# Reading the interface of a minibinder for a fish TINF2-domain protein

The starting design is a helical minibinder of 92 residues, modelled against the TERF1-interacting nuclear factor 2 (TINF2) N-terminal domain-containing protein of a teleost fish. All structures and binding effects described here come from computation, not from experiment.

Target sequence: MESKISTEKEQALPLSALRMLAPPTRLFSAAMWCVMQRRNALHYGKLEEFVTSISEAVPGLLSDRHRAKLTLGLRARLILELCRGPDPPDSSLILPHLRRLRPPVGNRDQKVQAASWAFQQQVRNLLDSPAERRRFFQEEVFVGQYGPQFDCALEKLLWEFLSRLDQLLPMPDLAQTVSWLSAAPVCWRTWSSLSS

Starting binder: MADEDLEGLSEKEKEIVRSFGRNPKEWVRKFGPEANEVILRFLAKALSSGVISDELLEMFKALLKFIRRIVKSRSGSDDDESIIDAFRRARR

Predicted starting complex, target first:
Amino acid sequence: MESKISTEKEQALPLSALRMLAPPTRLFSAAMWCVMQRRNALHYGKLEEFVTSISEAVPGLLSDRHRAKLTLGLRARLILELCRGPDPPDSSLILPHLRRLRPPVGNRDQKVQAASWAFQQQVRNLLDSPAERRRFFQEEVFVGQYGPQFDCALEKLLWEFLSRLDQLLPMPDLAQTVSWLSAAPVCWRTWSSLSS
Amino acid sequence: MADEDLEGLSEKEKEIVRSFGRNPKEWVRKFGPEANEVILRFLAKALSSGVISDELLEMFKALLKFIRRIVKSRSGSDDDESIIDAFRRARR
């Protein structure tokens, strides 16, 4: 026989704690969207960490294939941006990101696995060969493989992820909405309009 | 928490932000909804450039982990989707 007292206390506490998560999640989602809209590839590692952390807590926002494409694509684009920067590239900065580049645990899509392996070998060639690095970035190979079509594919996947996440969050109360709108940059207001 | 992130906050507001980043559970119990506006203003300012610090992201991850544990401990553990269902119930 369950006590009425314990039921009421338990329900009140979880609702308060859950409502604490939604406003930060919306602010981070808006910030992540701004990173993508600006094509700020140096910050795609933070994007990937955000998507991965949310996906671990809230499974099923994207299919396994779409989640792998998004997370691997973000990390790959960050790695290539680091390779394109200083000459010579900073291997000590790049290699930890390369080691973090792997398909999600349990992924059985052989195309995803093969693409991940091929990309890792490509990066190692860029680090080892200045001539291959110059050819890759200067002879339109990079633009052909990682240009606007690649950017749009990542953007569509991120939009789908953030939109599905936002649809699950509790609606902010009026005071939170007014405070957020008065402080938010224009791109955050655009995100909020598009996701509704 | 970097001093630049806390610029413009009163000493009371700094305490609210610092305790939020360290222990979200105690924060909920101690400060409640009045402090929520301070946190939202802080995060909105800190995230407005689109440059996300490692410290802010780790703070968010810690909060997420804490909420996961509360939801799992109360749901009876049938479904790993319990955070989604909990949010749906909270809308009511």

The binder lays helices 3 and 4 across a largely hydrophobic target surface that includes Leu21, Pro24, Leu27, Phe28, Phe50 and Ile54. The loop between those helices reaches target Arg38, His43 and Lys46, and binder Asp54 and Lys61 form salt bridges with target Lys46 and Glu49. Helix 2 touches target Met20, while helix 5 covers target Leu18, Val58 and the stretch around Leu169.

Every change is made in the binder. Each mutant is built from, and compared with, the template, meaning the best design up to that point.

## Mutant 1

The change p.Leu47Tyr is predicted to destabilize the complex severely. In helix 3, Leu47 nestles among target Leu27, Phe28, Ala31 and Trp188. The tyrosine keeps only Ala31 and picks up Ala30, while the binder shifts and helix 2 loses its contacts with target Met20. A long, rigid ring with a polar tip probably cannot sit where the leucine does.

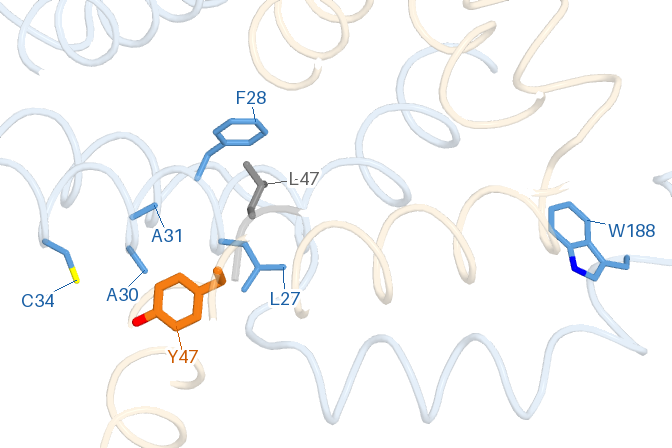
The p.Leu47Tyr site beside target Leu27, Phe28 and Ala31, with the old side chain gray, the new one orange and target residues blue. In every panel, a dashed line is a polar contact in that particular model; a bond that most other predictions lack is treated as absent in the text.

## Mutant 2

Together, p.Pro24Trp and p.Arg91Gln leave the prediction essentially level. Binder position 24, in helix 2, goes from having no steady contact to touching target Leu13. In helix 5, Gln91 escapes the like charge of target Arg26 and keeps the contacts with the Leu169 backbone and Pro170, but gives up the hydrogen bond to the Gln167 backbone. These effects may cancel, or may each be small.

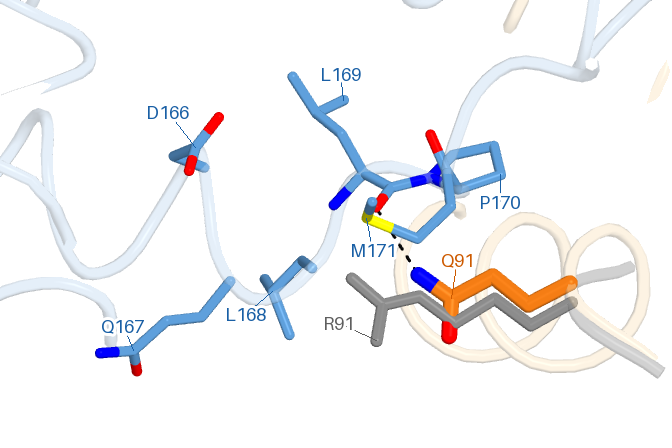
The p.Arg91Gln site and the target stretch from Asp166 to Met171.

## Mutant 3

With p.Pro33Glu, there is no appreciable predicted gain or loss. Neither side chain makes steady contact with the target from this spot in helix 3, so the new charge has no evident partner. The starting design remains the template.

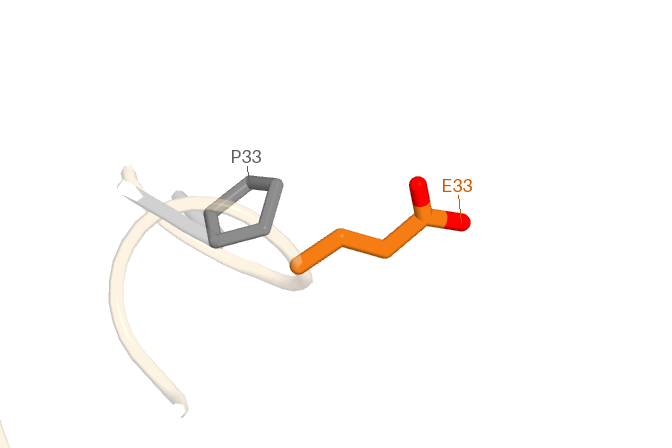
The p.Pro33Glu site, with no target residue near enough to be drawn.

## Mutant 4

The combination of p.Val28Met, p.Phe60Trp and p.Arg68Lys comes out ahead in the prediction. In helix 4, Trp60 lets go of target Pro24 but retains the phenylalanine's contacts with Thr25, Phe28, Phe50 and Ile54, and adds a hydrogen bond to Ser53. An indole suits such a site, offering a broad nonpolar face with a hydrogen-bond donor on its edge.

Binder Met28 still meets target Met20, and Lys68 still meets target Ala57. The tryptophan is therefore a tempting explanation, but its share is not isolated. All three changes enter the template.

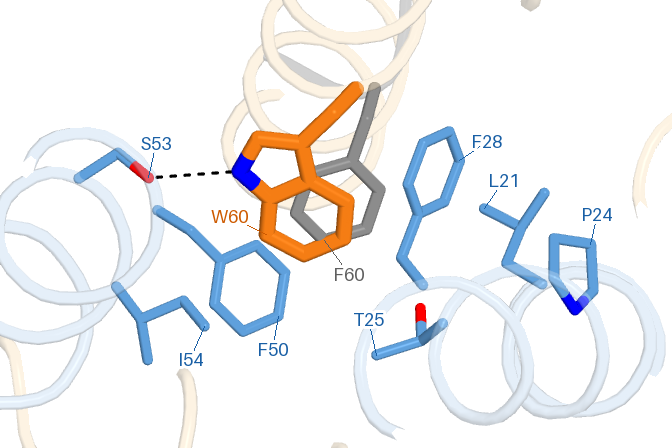
The p.Phe60Trp site among target Thr25, Phe28, Phe50, Ser53 and Ile54.

## Mutant 5

On its own, p.Ile84Arg is predicted to stabilize the complex. Ile84, in helix 5, lies against target Val58 and Leu168. Arginine preserves both contacts and also hydrogen-bonds to the backbone of target Pro59. Its aliphatic stem can plausibly stand in for isoleucine while its charged tip reaches an exposed carbonyl. Elsewhere, binder Ser73 gains a hydrogen bond to the target Leu13 backbone. Arg84 is carried forward.

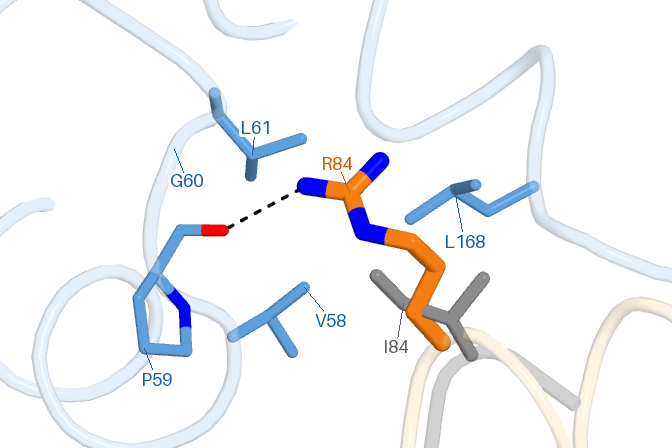
The p.Ile84Arg site near target Val58, Pro59 and Leu168.

## Mutant 6

Pairing p.Pro33Glu with p.Ile67Ala gives a predicted loss. Glu33 rests against target Met20, which the proline only grazes. In helix 4, however, Ile67 leans on target Leu21, whereas alanine scarcely reaches Leu21 or Leu18. Since the glutamate alone made little difference on an earlier template, the shortened side chain is the likelier cause.

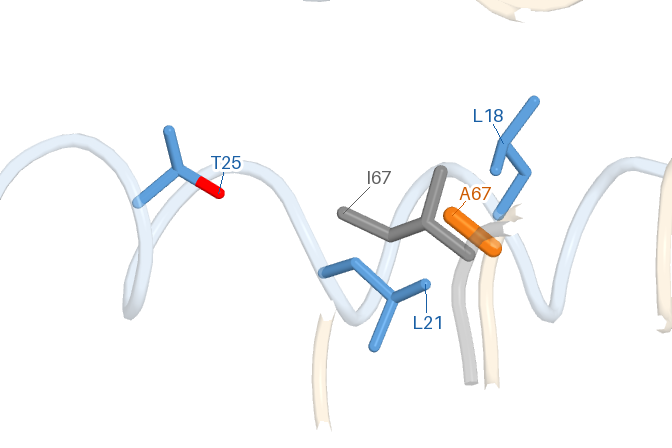
The p.Ile67Ala site facing target Leu18, Leu21 and Thr25.

## Mutant 7

A mutant carrying p.Pro33Glu, p.Leu43Phe and p.Ile52Leu falls far behind in the prediction. Glu33 hydrogen-bonds to target Ser16, and Phe43, in helix 3, keeps the leucine's contacts with target Pro24 and Phe28. In the loop, Leu52 trades target Val35 for Phe28 and loses the backbone hydrogen bond to His43, though it holds on to Met32 and Lys46.

Binder Leu40 and Leu47 also lose touch with target Pro24 and Ala31, respectively. Altered branching in the loop or extra bulk in helix 3 could disturb the fit, but the two cannot be separated here.

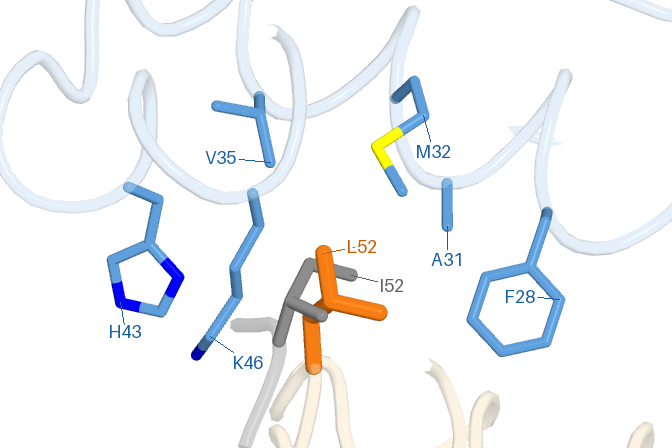
The p.Ile52Leu site beside target Phe28, Met32, Val35, His43 and Lys46.

## Mutant 8

Taken alone, p.Ile67Ala is predicted to destabilize the complex. The firm contact with target Leu21 again dwindles to a glancing one, and binder Ile52 loses its backbone hydrogen bond to target His43. This change is thus enough to produce a loss like that of mutant 6, probably because a methyl group leaves the hydrophobic surface underfilled.

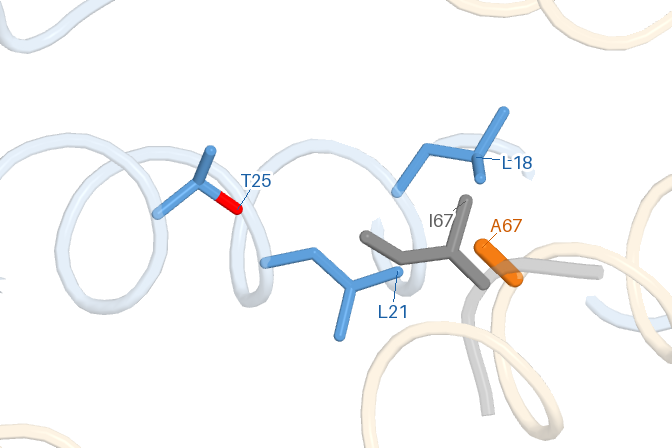
The p.Ile67Ala site with target Leu21 and nearby Leu18 and Thr25.

## Mutant 9

The helix 3 changes p.Glu37Leu and p.Leu40Phe come out about even with the template in the prediction. Leu37 exchanges a hydrogen bond to target Ser179 for nonpolar contact with Trp180. Phe40 keeps target Pro23 and Trp180 but swaps Pro24 for Leu27. This flank seems to accept the greasier pair without rewarding it, and neither change is kept.

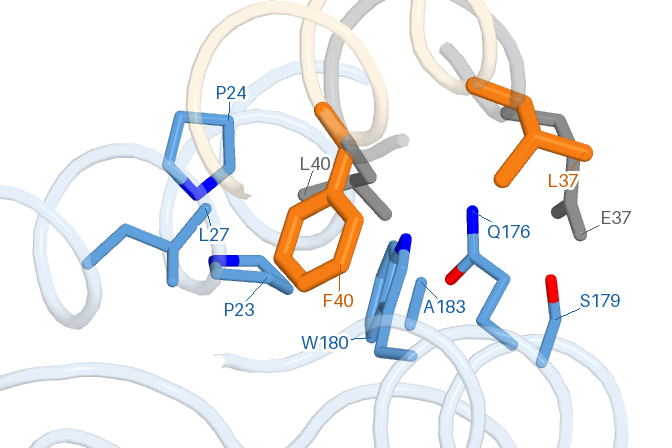
The p.Leu40Phe and p.Glu37Leu sites near target Pro23, Leu27, Ser179 and Trp180.

## Mutant 10

A predicted loss follows from p.Ile83Leu. From helix 5, Ile83 touches target Ala57 and Val58, whereas leucine reaches only Val58. Farther away, binder Leu43 parts from target Phe28, and Val51 from His43. The two side chains are isomers, so shape is the likely issue: branching close to the backbone may fit this spot better.

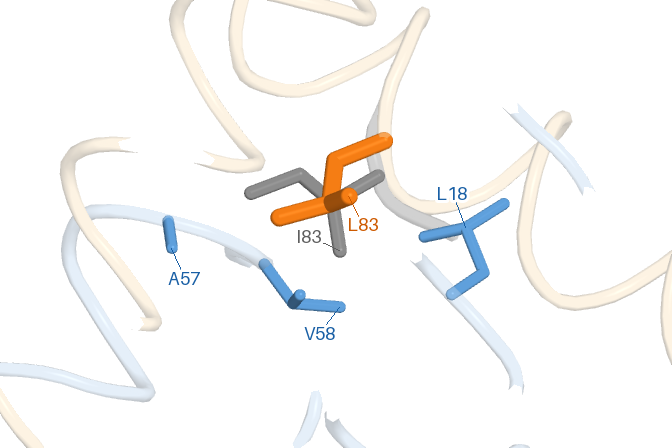
The p.Ile83Leu site next to target Leu18, Ala57 and Val58.

## Mutant 11

With p.Leu47Val and p.Ser48Gln, the design comes out behind in the prediction. Val47 keeps target Ala31 and finds Ala30 and Pro185, but loses Leu27 and Phe28. Gln48 also touches Pro185 and makes a backbone hydrogen bond to target Arg38, which the serine only brushes.

Neither change is isolated. Still, valine gives up Leu27 and Phe28 just as tyrosine did, suggesting that leucine's particular length and shape matter at position 47.

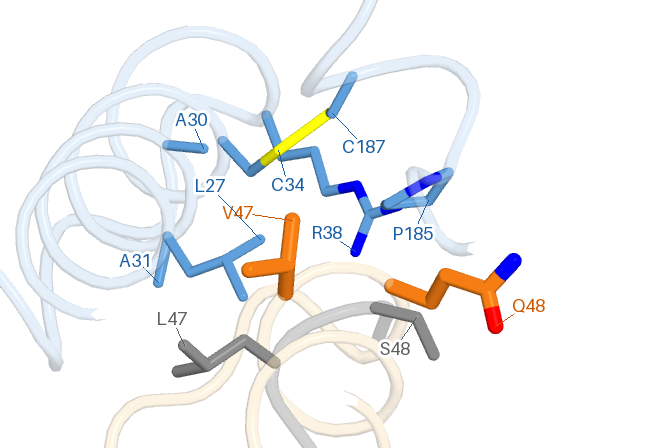
The p.Leu47Val and p.Ser48Gln sites among target Leu27, Ala31, Arg38 and Pro185.

## Mutant 12

The prediction hardly moves with p.Ser73Asp. In helix 4, Ser73 hydrogen-bonds to the backbone of target Leu13, while aspartate rests against Ala12 instead. Binder Ile67 and Arg89 gain contacts with target Leu18 and Leu15. The serine's bond appears dispensable, or is offset by these gains, and the template stays as it is.

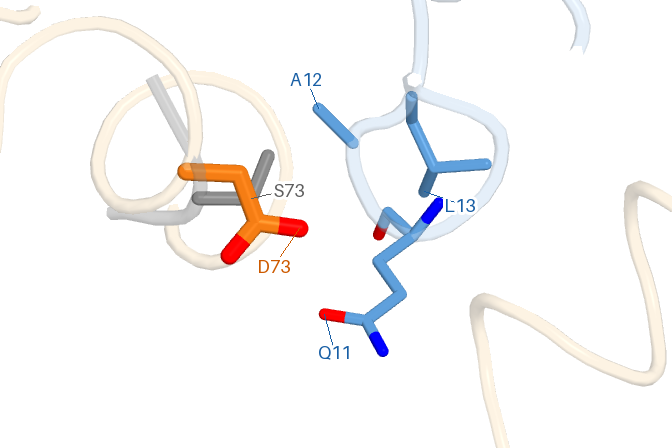
The p.Ser73Asp site alongside target Gln11, Ala12 and Leu13.

## Mutant 13

Combining p.Trp60Phe and p.Ala90Leu is predicted to destabilize the complex. Phe60 regains target Pro24 but cannot supply the hydrogen bond to Ser53. In helix 5, Leu90 adds nonpolar contact with target Leu15 and Arg19, yet loses the alanine's backbone hydrogen bond to Arg19. The result fits a useful role for Trp60, although crowding at position 90 could also explain it.

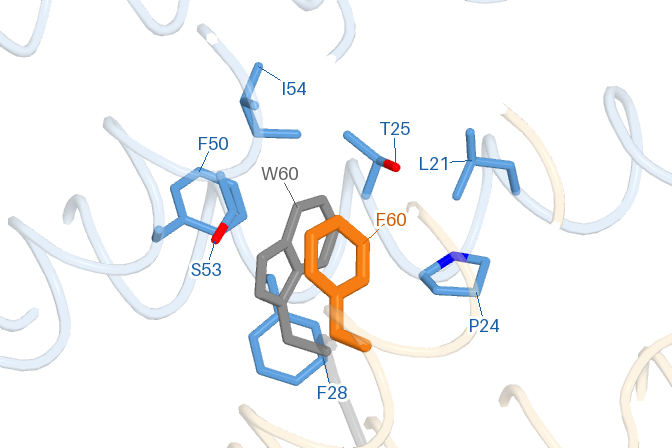
The p.Trp60Phe site surrounded by target Pro24, Phe28, Phe50, Ser53 and Ile54.

## Mutant 14

The pair p.Pro33Glu and p.Asp80Pro yields a predicted gain. Glu33 has no steady target contact, where the proline grazed Met20. In helix 5, Asp80 has no steady contact either, but Pro80 settles against target Ala57 and Pro59. Binder Arg91 gains a hydrogen bond to the target Leu168 backbone, while Arg84 loses contact with that residue.

Proline presents a compact nonpolar ring and is often comfortable near the start of a helix. It is the more plausible contributor, given mutant 3, though it is never tested alone. Both changes join the template.

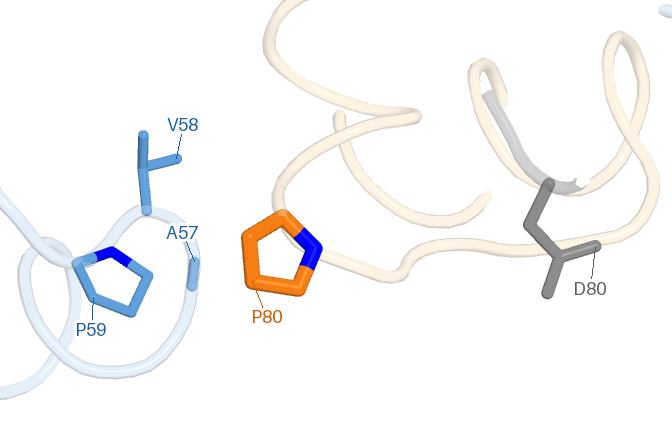
The p.Asp80Pro site near target Ala57, Val58 and Pro59, with the old binder laid onto the new pose.

## Mutant 15

Introducing p.Phe42Gln and p.Leu43Phe puts the design behind in the prediction. Binder position 42 has no steady target contact in either form. Phe43 keeps target Phe28 but trades Pro24 for Leu27, and the binder shifts, drawing its Met28 and Asn36 away from target Met20. The larger ring may push helix 3 out of place, or losing Phe42 may disturb the binder's own packing.

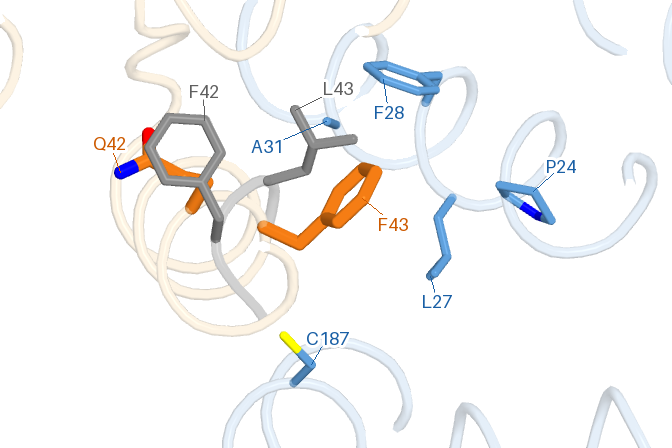
The p.Leu43Phe and p.Phe42Gln sites near target Pro24, Leu27 and Phe28, with the old binder laid onto the new pose.

## Mutant 16

The change p.Ser53Thr makes no real difference to the predicted stability of the complex. Both side chains merely skim target Lys46 from the binder's loop, so the extra methyl group apparently has little to engage. It is not kept.

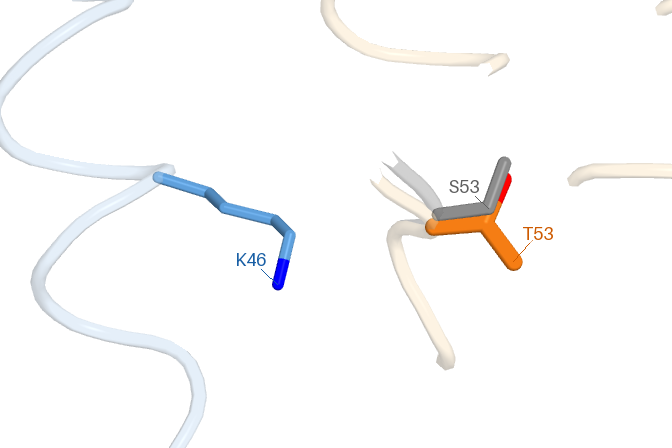
The p.Ser53Thr site next to target Lys46.

## The resulting design

The best design overall is mutant 14, which carries p.Val28Met, p.Pro33Glu, p.Phe60Trp, p.Arg68Lys, p.Asp80Pro and p.Ile84Arg. It comes out far ahead of the starting design in the prediction, and its interface is modelled with confidence.

Final binder: MADEDLEGLSEKEKEIVRSFGRNPKEWMRKFGEEANEVILRFLAKALSSGVISDELLEMWKALLKFIKRIVKSRSGSDDPESIRDAFRRARR

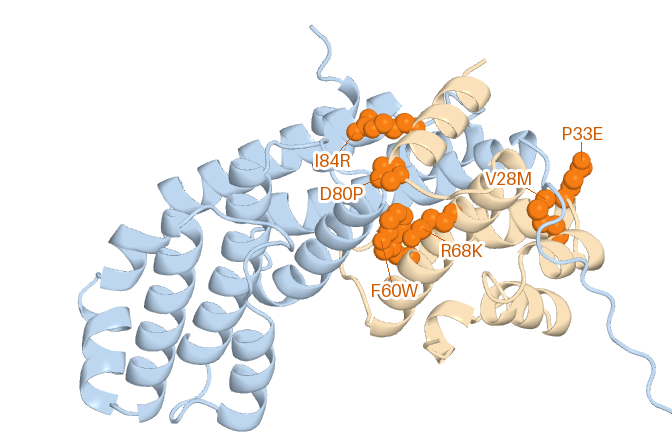
The whole final complex, with the target pale blue, the binder pale orange and side chains that differ from the start shown as orange spheres.

## What this target wants from a binder

The predictions favor a closely fitted hydrophobic center. Binder position 47 does best as leucine against target Leu27, Phe28 and Ala31, and position 67 calls for a substantial aliphatic side chain against Leu21. At position 60, the favored designs use tryptophan to cover target Phe28, Phe50 and Ile54 while hydrogen-bonding to Ser53. They also retain Leu43, Ile52 with its backbone bonds to target His43 and Lys46, and the Asp54 and Lys61 salt bridges, though the bridges are untested.

Along target Ala57 to Pro59, the predictions favor isoleucine at binder position 83, arginine at 84 to combine nonpolar contact with a backbone hydrogen bond, and probably proline at 80. Positions 33, 53 and 73 appear tolerant of the changes tried.

The clearest things to avoid are tyrosine at 47, alanine at 67 and leucine at 83. Phenylalanine at 43 or 60, valine at 47 and leucine at 52 or 90 are also suspect, but their predicted losses come only in combination with other changes.